Client: The target is a DM13 domain-containing protein: MPQLLKYLPLLGLLAAGSTACSSHDDAADPQPAAVTDPATLTTLKTGSVVAQGGTSSKGTLLVARNAAGKELVRLNPDFMTEFHTGSVAIYLARSADQIRVQRAANPANVLKVGVITQNGLQDLVYEGSHAGFTHVVLYCEAAQYNFGAAELK

The starting antibody Fv, numbered sequentially along each chain, is: VH: EVKLVESGGGLVKPGGSLKLSCAASGFDFSISAFSWVRQTPEKRLEWVVSILSDGGKIYLDSVKGRFTVSRDNARNILYLQMTSLRSEDTAMYFCARLLYIREYNVLVMDVWGAGTSVTVSS VL: DVLMTQTPLSLPVSLGDQASISCRSSQTLEDEEGGLRLDWFLQKPGQSPKLLIYKLSNRFSGVPDRFSGSGSGTDFTLKISRVEAEDLGVYYCFQSADIPYTFGGGTKLEIK

Predicted starting complex, target first:
């Protein structure tokens, strides 16, 4: 069971007392779907993660297109971030600035790619295009704070 | 019973240093997150820093580089090392547990200590 | 930084009255899921703050149902339907939508 239950013995029922909520859209779940064979990917951009907020975020990633023509973000095997609440959201963004600030200025400044719960090699297939975005940003939604960003080159 | 007890406050001159402690009991410290929040003599509350369960740290900009939050999971103690202290750092310092509420995807300060007083004065 | 402005600074009441406390933010507190990251705390004399309401309108465990929170984008209200003596103290709103997280200046609920 997630760490949440350990946090709640005294509050016991607080989280449970609320009904099934808006969920986080499990649907954005990029499933641990099969990692796409590199031979079938077309690499569009690459990036190296620079940590923000004193986190240990690091590693490399790329934006690619698969054989079906869909775009994805690949987190490479060296990719690492911190899972303070059990998950981290991955965004395409027009800068490395805080996601909330960028979104508030214009919702089109950010595109949520998916949510991850583990480090290392993963593919996050998303709808839409990386065009116009310059960064991939690691974002802790619970804290409303960036854990890192990678400039796309 | 979930309990947080701050200590280590005192009177210090500008430019000085002080290390605050927050002793925790009644819950699993090692998987918990925490904040330090201070209350000025004028009763304004100011968030200072959060340390997340995996060690991530988020600082108020005005203390970044001067304050360091840390944790000792073996002893269940949260620390705030303060250096280059200024008169505006004078406050009651509280530690607070950050509770993650999954249903709403938020962190809330659900348990607070009673505070420890810091006075920075010539 | 998000500025949180509370009114009134002091709210004198008689026991049993309804009380209403306002908090305004300089920016929307809406997160990406549409929720409003606004909490309310009560600090009784000589005590540390205690959580009453989180994420706009959710009562924390043990908080009586006479407390309710509401609001939209930048305007928020805490209501107490029937003030009791244990409700006296200073109320603070708090936003966790943007770093740095910030508190309002406080509203003192006191007897007329």
């Amino acid at each position: 069971m997630p760490q949440l239950l350990k946090y709640l013995p005294l509050l016991g029922l607080l989280a449970a007392g609320s009904t099934a909520c808006s969920s986080h859209d499990d649907a954005a779940d990029p499933q641990p779907a099969a990692v796409t064979d590199p031979a079938t990917l077309t690499t569009l951009k690459t990036g190296s993660v620079v940590a923000q907020g004193g986190t240990s975020s690091k590693g490399t990633l790329l934006v690619a297109r698969n054989a079906a023509g869909k775009e994805l973000v690949r987190l490479n095997p060296d990719f690492m971030t911190e899972f303070h609440t059990g998950s981290v959201a991955i965004y395409l963004a027009r800068s490395a600035d805080q996601i909330r600030v960028q979104r508030a200025a214009n919702p089109a400044n950010v595109l949520k790619v998916g949510v991850i719960t583990q480090n290392g090699l993963q593919d996050l297939v998303y709808e839409g295009s990386h065009a116009g975005f310059t960064h991939v940003v690691l974002y802790c939604e619970a804290a409303q704070y960036n854990f890192g960003a990678a400039e796309l080159k | 019973e979930v309990k947080l007890v701050e200590s280590g406050g005192g009177l210090v001159k500008p430019g000085g240093s002080l290390k605050l402690s927050c002793a925790a009991s009644g819950f699993d410290f090692s998987i918990s997150a925490f904040s330090w929040v201070r209350q000025t003599p004028e009763k304004r509350l100011e968030w200072v820093v959060s340390i997340l369960s995996d060690g991530g740290k988020i600082y108020l900009d005005s203390v970044k580089g001067r304050f360091t939050v840390s944790r000792d999971n073996a002893r269940n103690i949260l620390y705030l090392q303060m250096t280059s202290l200024r008169s505006e750092d004078t406050a009651m310092y509280f530690c607070a547990r950050l509770l993650y509420i999954r249903e709403y995807n938020v962190l809330v300060m659900d348990v607070w200590g009673a505070g420890t007083s810091v006075t920075v004065s010539s | 930084d998000v500025l949180m402005t509370q009114t009134p600074l002091s709210l004198p009441v008689s026991l049993g009255d309804q009380a209403s406390i306002s908090c305004r933010s300089s920016q929307t507190l809406e997160d990406e899921e549409g929720g409003l990251r606004l909490d309310w705390f009560l600090q009784k004399p000589g005590q540390s703050p205690k959580l009453l309401i989180y994420k706009l309108s959710n009562r924390f465990s043990g908080v009586p149902d006479r407390f309710s929170g509401s609001g939209s984008g930048t305007d928020f209200t805490l209501k107490i339907s029937r003030v009791e003596a244990e409700d006296l103290g200073v109320y603070y709103c708090f936003q966790s939508a943007d770093i740095p997280y910030t508190f309002g200046g406080g509203t003192k609920l006191e007897i007329k």

Consultant: All structures and binding outcomes here are predictions, with no experimental measurements behind them.

Client: What does the first step, heavy-chain Y104W/D110N, do?

Consultant: Predicted binding is about the same, so the starting design remains the parent. Neither CDR-H3 position holds a steady target contact before or after. The pose shifts and heavy-chain Tyr100 gains packing against target Gly86, without evident benefit.

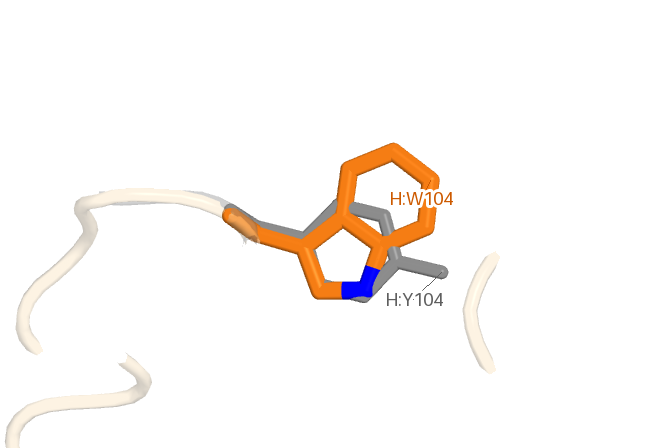
Heavy-chain Y104W is shown with the old side chain gray and the new one orange; target residues, blue in other close-ups, are too distant to draw. The close-ups each come from a single predicted structure, whose polar contacts are dashed; the text counts only contacts that most of the models share.

Client: What about heavy-chain N105Y/light-chain Y54I?

Consultant: It is far inferior by the score. Heavy-chain Asn105 hydrogen-bonds to target Glu141 in the parent, while light-chain Tyr54 is a framework residue with no steady contact. A bulky ring may not fit the asparagine's place, but the variant has no reliable pose to check.

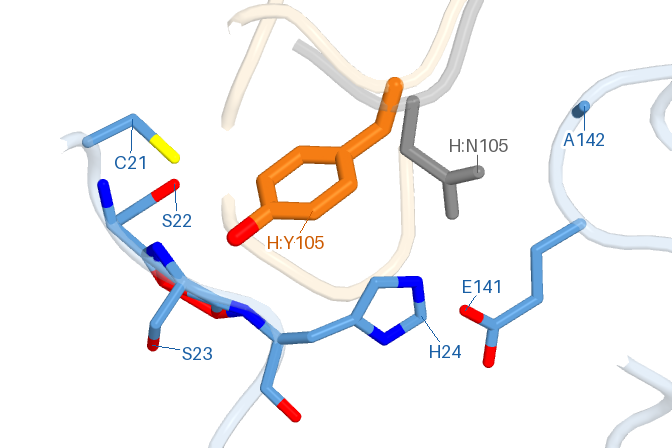
Heavy-chain N105Y is overlaid on the parent's pose near target His24, Glu141 and Ala142.

Client: And heavy-chain R97Y/light-chain Y54H?

Consultant: That variant is much less likely to bind, by the model. Neither original residue steadily touches the target, and the variant cannot be placed with confidence, so contacts do not explain the loss.

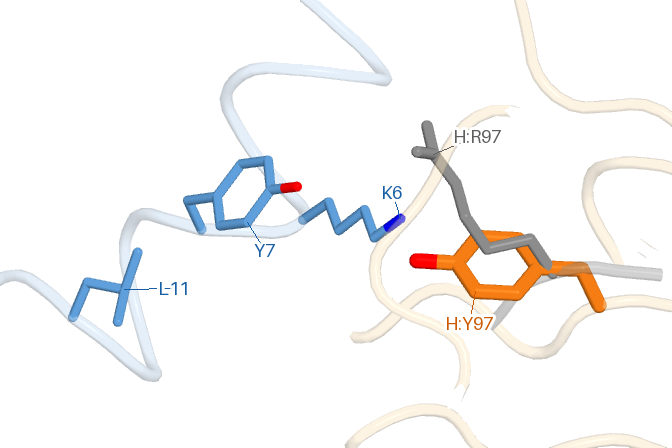
Heavy-chain R97Y appears with target Lys6, Tyr7 and Leu11.

Client: How does heavy-chain G56Q/E103Q fare?

Consultant: It is predicted to impair binding severely. Heavy-chain Gly56 in CDR-H2 makes a backbone hydrogen bond to target Glu82, whereas heavy-chain Glu103 has no lasting contact. No dependable pose emerges afterward. Glycine may permit a backbone shape that glutamine resists, though the replacements are not separated.

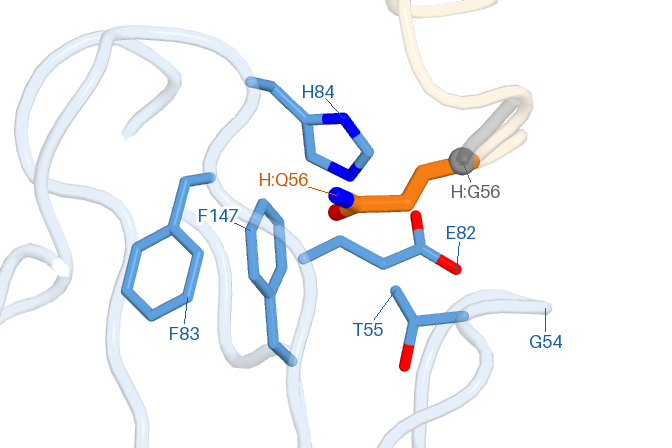
Heavy-chain G56Q is overlaid on the parent's pose near target Thr55, Glu82 and Phe147.

Client: What happens with heavy-chain S53M/light-chain Y101I?

Consultant: The modelled interaction gets much weaker. In the parent, heavy-chain Ser53 hydrogen-bonds to the backbone of target His84, and light-chain Tyr101 to that of target Ala143. The variant's pose is uncertain, but neither new side chain has a hydroxyl to keep those bonds, which plausibly matters.

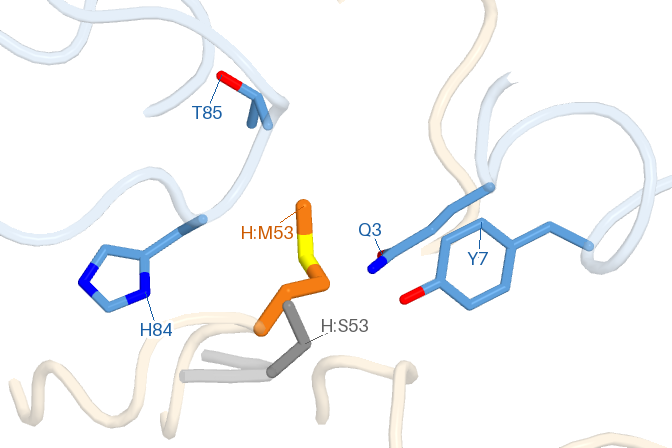
Heavy-chain S53M is overlaid on the parent's pose near target His84 and Thr85.

Client: And with heavy-chain I31L/light-chain Y101R?

Consultant: It is about level by the score, and the parent stays. In a shifted pose, heavy-chain Leu31 grazes target His84, whereas the isoleucine rests on target Gln3. Light-chain Arg101 keeps the bond to the backbone of target Ala143, suggesting that another long hydrogen-bond donor can stand in for tyrosine.

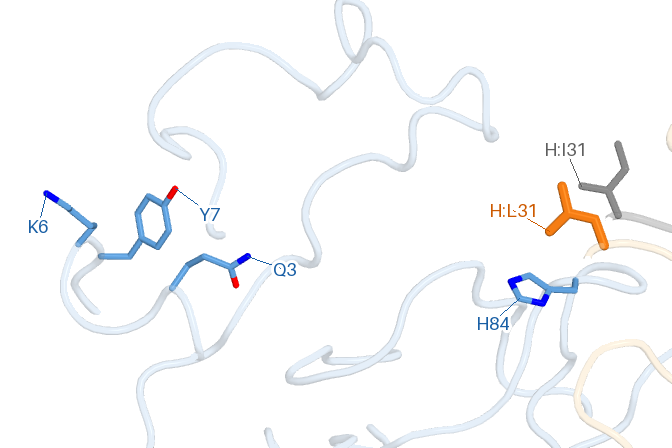
Heavy-chain I31L appears with target Gln3, Lys6, Tyr7 and His84.

Client: What comes of heavy-chain R102K/light-chain D98Y?

Consultant: It is predicted to improve binding greatly and becomes the parent. Light-chain Asp98 in CDR-L3 packs against target Arg100 and forms a salt bridge with it. Tyrosine gives up the bridge but lies against both Arg100 and Val101 on the target helix. The pose shifts, and heavy-chain Lys102 brushes target His24, where the arginine has no steady contact. Broader coverage of the helix may outweigh an ion pair, although both replacements could contribute.

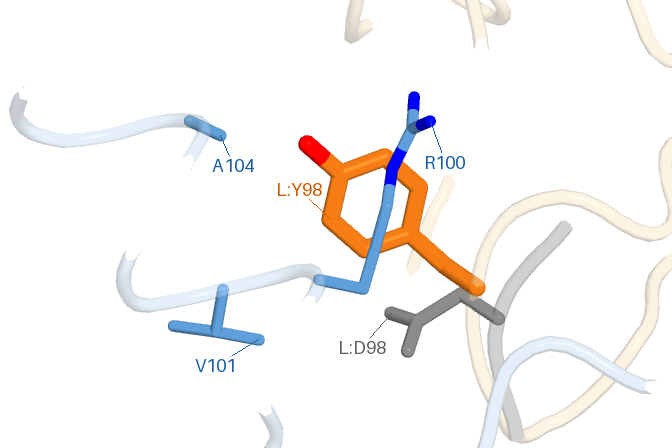
Light-chain D98Y appears with target Arg100, Val101 and Ala104.

Client: From that parent, what does light-chain E32D/Y98D do?

Consultant: The modelled interaction gets weaker. Light-chain Asp98 recovers the salt bridge to target Arg100 but loses Val101. Light-chain Glu32 pairs with target Arg103, hydrogen-bonds to Gln144 and packs against Tyr139 and Glu141. The shorter aspartate trades these for a bond to target Tyr91, while staying near Glu141's negative charge. CDR-H2 contacts rearrange too. Lost reach at either position could explain the decline.

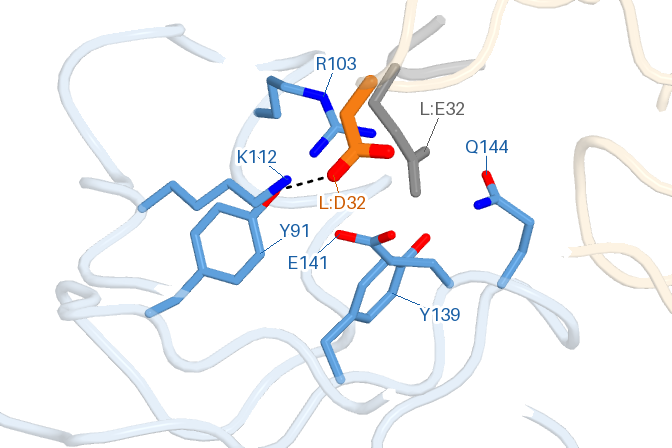
Light-chain E32D appears with target Tyr91, Arg103, Glu141 and Gln144.

Client: How about heavy-chain G55Y/Y104H?

Consultant: By the score, it is far inferior. Heavy-chain Gly55 lightly touches target Gly54, Glu82 and His84; tyrosine only skims the first two, and heavy-chain position 104 stays unengaged. As the pose shifts, heavy-chain Leu52 loses target His84, heavy-chain Gly56 loses target Glu82, and light-chain Tyr98 loses target Val101. A large ring here may displace the loop.

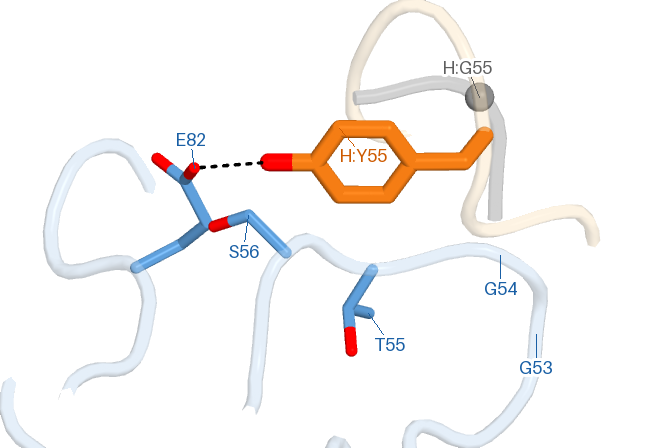
Heavy-chain G55Y is shown with the parent overlaid on the new pose, near target Gly54, Thr55 and Glu82.

Client: What of heavy-chain D54M/light-chain E33D?

Consultant: This variant is more likely to bind, by the model, and both replacements carry forward. Heavy-chain Asp54 packs against target Glu82 and His84 and hydrogen-bonds with Phe83 and His84; methionine keeps only the Glu82 packing. Light-chain Glu33 touches target His24 and sits near the acidic Asp26 and Glu141, while aspartate makes no steady contact. Each replacement takes negative charge away from target acids, so reduced repulsion may outweigh the lost bonds.

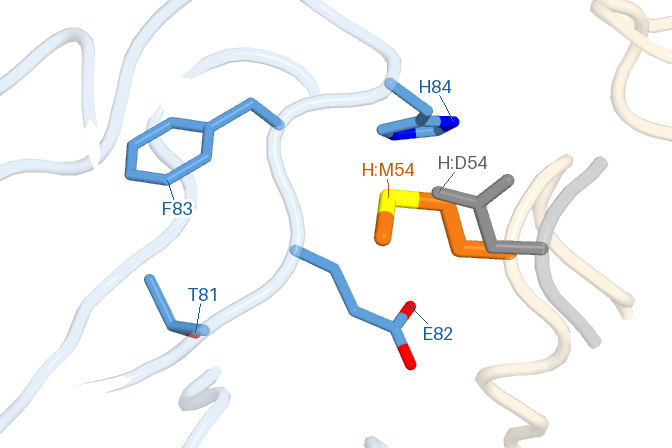
Heavy-chain D54M appears with target Glu82, Phe83 and His84.

Client: Does heavy-chain L107Y/light-chain E30D change anything?

Consultant: Predicted binding hardly moves, so the parent is kept. Heavy-chain Tyr107 retains the leucine's packing against target Ala142 and Ala143, though not His84 and Thr85. Light-chain position 30 bonds to target Arg100 through its own backbone either way, which probably makes side-chain length unimportant.

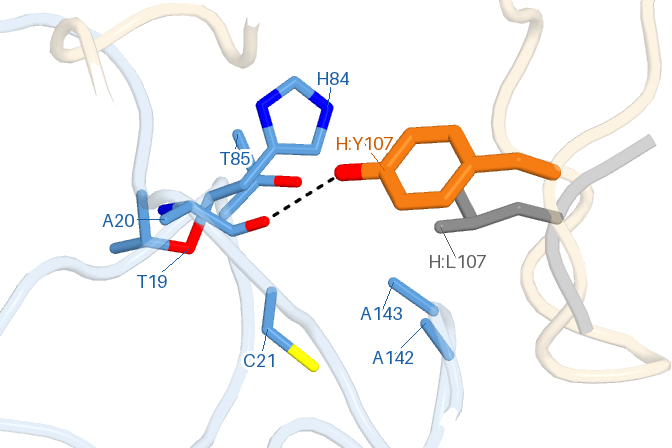
Heavy-chain L107Y appears with target His84, Thr85, Ala142 and Ala143.

Client: And heavy-chain I31A/light-chain E32Q?

Consultant: It is superior by the score and takes over as the parent. Heavy-chain Ile31 has no steady contact by this point, and alanine just grazes target His84. Light-chain Gln32 still lies against target Arg103 but gives up the glutamate's salt bridge, its bonds to target Tyr139 and Gln144, and its charge conflict with Glu141.

Elsewhere, heavy-chain Leu52 gains target Tyr145, and light-chain Asp31 gains a salt bridge to target Arg100, although light-chain Arg37 also nears that positive charge. Neutralizing the acid while keeping its length may help, but the alanine's share is unknown.

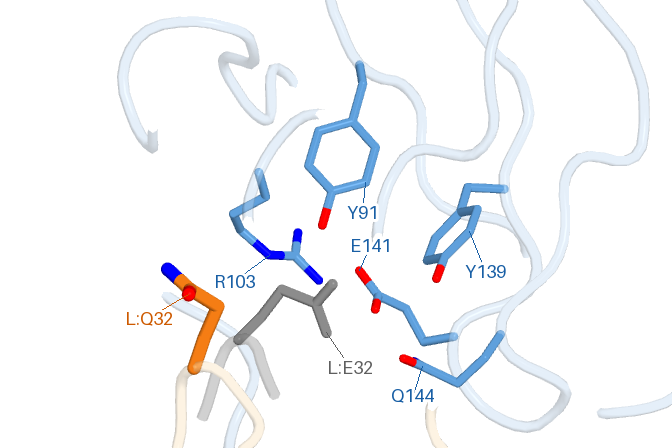
Light-chain E32Q appears with target Arg103, Tyr139, Glu141 and Gln144.

Client: What does light-chain R37E/Y101I give?

Consultant: The modelled interaction gets far weaker. Light-chain Arg37 hydrogen-bonds to the backbone of target Glu141 and Ala142 and rests on Gln144, while light-chain Tyr101 bonds to the backbone of target Ala143. Neither replacement holds a contact, and the antibody adopts a different pose. This target loop seems to need hydrogen-bond donors, which neither new side chain supplies.

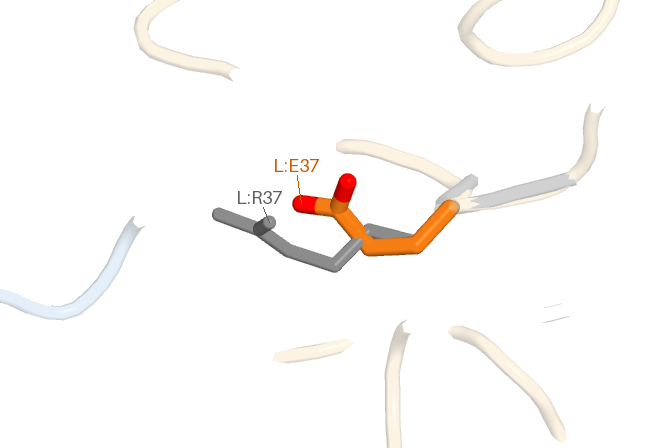
Light-chain R37E is shown with the parent overlaid on the new pose and no target residue close enough to draw.

Client: How does heavy-chain G56T/light-chain D33Y compare?

Consultant: By the model, it is much less likely to bind. Heavy-chain Thr56 touches target Thr55 but lacks the glycine's backbone bond to Glu82. Light-chain Asp33, which rests on target His24 in this parent, becomes a tyrosine that packs against target Asp26 and Asp29 and bonds to Asp29 and Lys112. Despite these and other gains, the shifted pose costs heavy-chain Ala33 its packing and Ser53 a hydrogen bond at target His84. Both replacements of heavy-chain Gly56 so far accompany large losses, which suggests that glycine matters.

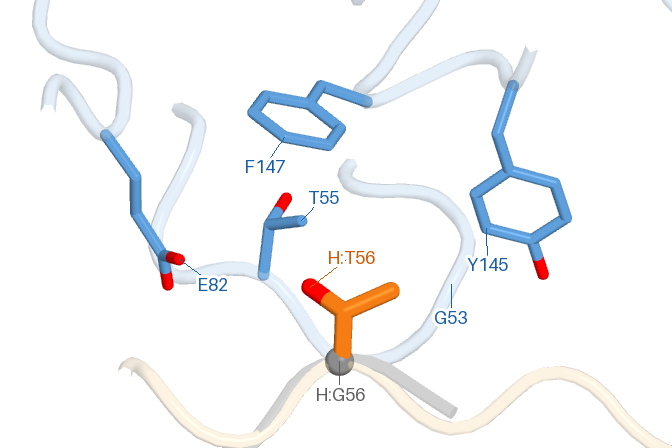
Heavy-chain G56T is shown with the parent overlaid on the new pose, near target Thr55, Glu82 and Tyr145.

Client: What about heavy-chain M54E/light-chain Y101R?

Consultant: It roughly ties by the score, leaving the parent in place. Light-chain Arg101 again preserves the bond to target Ala143. Heavy-chain Met54 now lies against target Glu82 and Phe83; glutamate keeps the Glu82 packing and bonds to Phe83's backbone, despite bringing like charges together. Repulsion alone therefore seems too simple an account of this position, and side-chain length may count too.

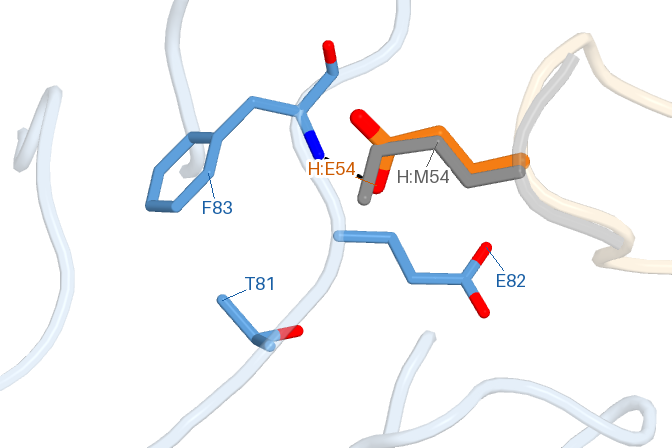
Heavy-chain M54E appears with target Thr81, Glu82 and Phe83.

Client: And light-chain L29M/Y54R?

Consultant: This step is predicted to impair binding greatly. Light-chain Leu29 only skims target Arg100, methionine loses that touch, and light-chain position 54 has no steady contact either way. The pose shifts, with heavy-chain Leu52 leaving target His84 and Phe147 for Ala143. Direct contacts explain little. Every replacement of light-chain Tyr54 accompanies a large loss, so it may support the antibody's loops, though it is never changed alone.

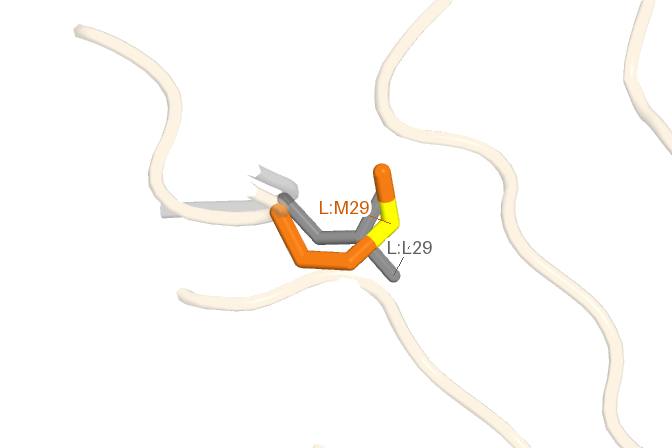
Light-chain L29M is shown with the parent overlaid on the new pose and no target residue within drawing range.

Client: What follows from heavy-chain S53M/light-chain D31T?

Consultant: The result is far inferior by the score. Heavy-chain Met53 still touches target His84 but loses the serine's hydrogen bonds to it, and light-chain Thr31 loses the aspartate's salt bridge to target Arg100. Heavy-chain Ala33 and Leu52 also slip off target His84 as the pose moves. Losing either polar anchor could be responsible.

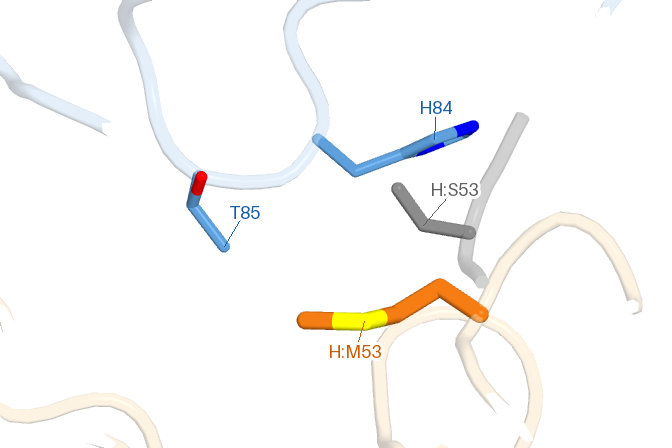
Heavy-chain S53M appears with target His84 and Thr85.

Client: Which design comes out best overall?

Consultant: The one carrying heavy-chain I31A/D54M/R102K and light-chain E32Q/E33D/D98Y. It is far superior to the start by the score, and its interface is predicted with confidence: VH: EVKLVESGGGLVKPGGSLKLSCAASGFDFSASAFSWVRQTPEKRLEWVVSILSMGGKIYLDSVKGRFTVSRDNARNILYLQMTSLRSEDTAMYFCARLLYIKEYNVLVMDVWGAGTSVTVSS VL: DVLMTQTPLSLPVSLGDQASISCRSSQTLEDQDGGLRLDWFLQKPGQSPKLLIYKLSNRFSGVPDRFSGSGSGTDFTLKISRVEAEDLGVYYCFQSAYIPYTFGGGTKLEIK

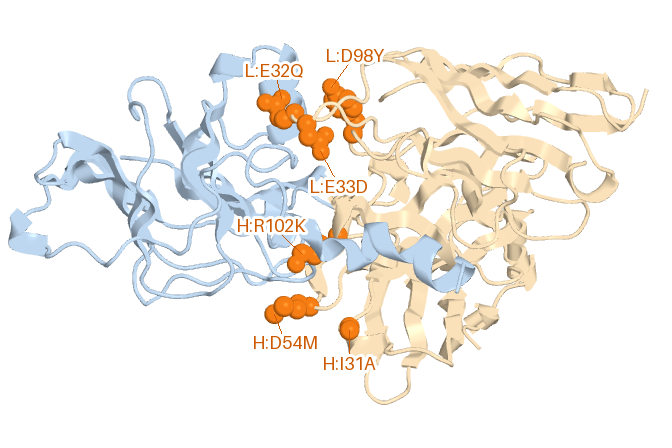
The whole final complex shows the target in pale blue, the binder in pale orange and the side chains that differ from the start as orange spheres.

Client: So what does this target want from a binder?

Consultant: The predictions favor a hold on three patches, though paired replacements make each position's preference an inference. Around target Glu82, His84, Tyr145 and Phe147, they favor a closely fitted CDR-H2: hydrophobic heavy-chain Leu52 and Ile58, a small hydrogen-bonding Ser53, glycines at 55 and 56, and a long, flexible methionine or glutamate at 54.

Along target Glu141 to Ala143, they favor side chains that donate hydrogen bonds to the backbone: light-chain Arg37, and tyrosine or arginine at light-chain 101. Heavy-chain Tyr100, Asn105 and a leucine or tyrosine at 107 supply packing there.

At the target helix bearing Arg100, Val101 and Arg103, they favor aromatic light-chain Tyr98, acidic light-chain Asp31 for the salt bridge, and neutral light-chain Gln32, which avoids crowding target Glu141 with negative charge.

They argue against added bulk at heavy-chain 53, 55, 56 or 105, and against removing the light-chain donors. They also counsel caution with light-chain Tyr54 and heavy-chain Arg97, since a residue without steady target contact is not necessarily free to change.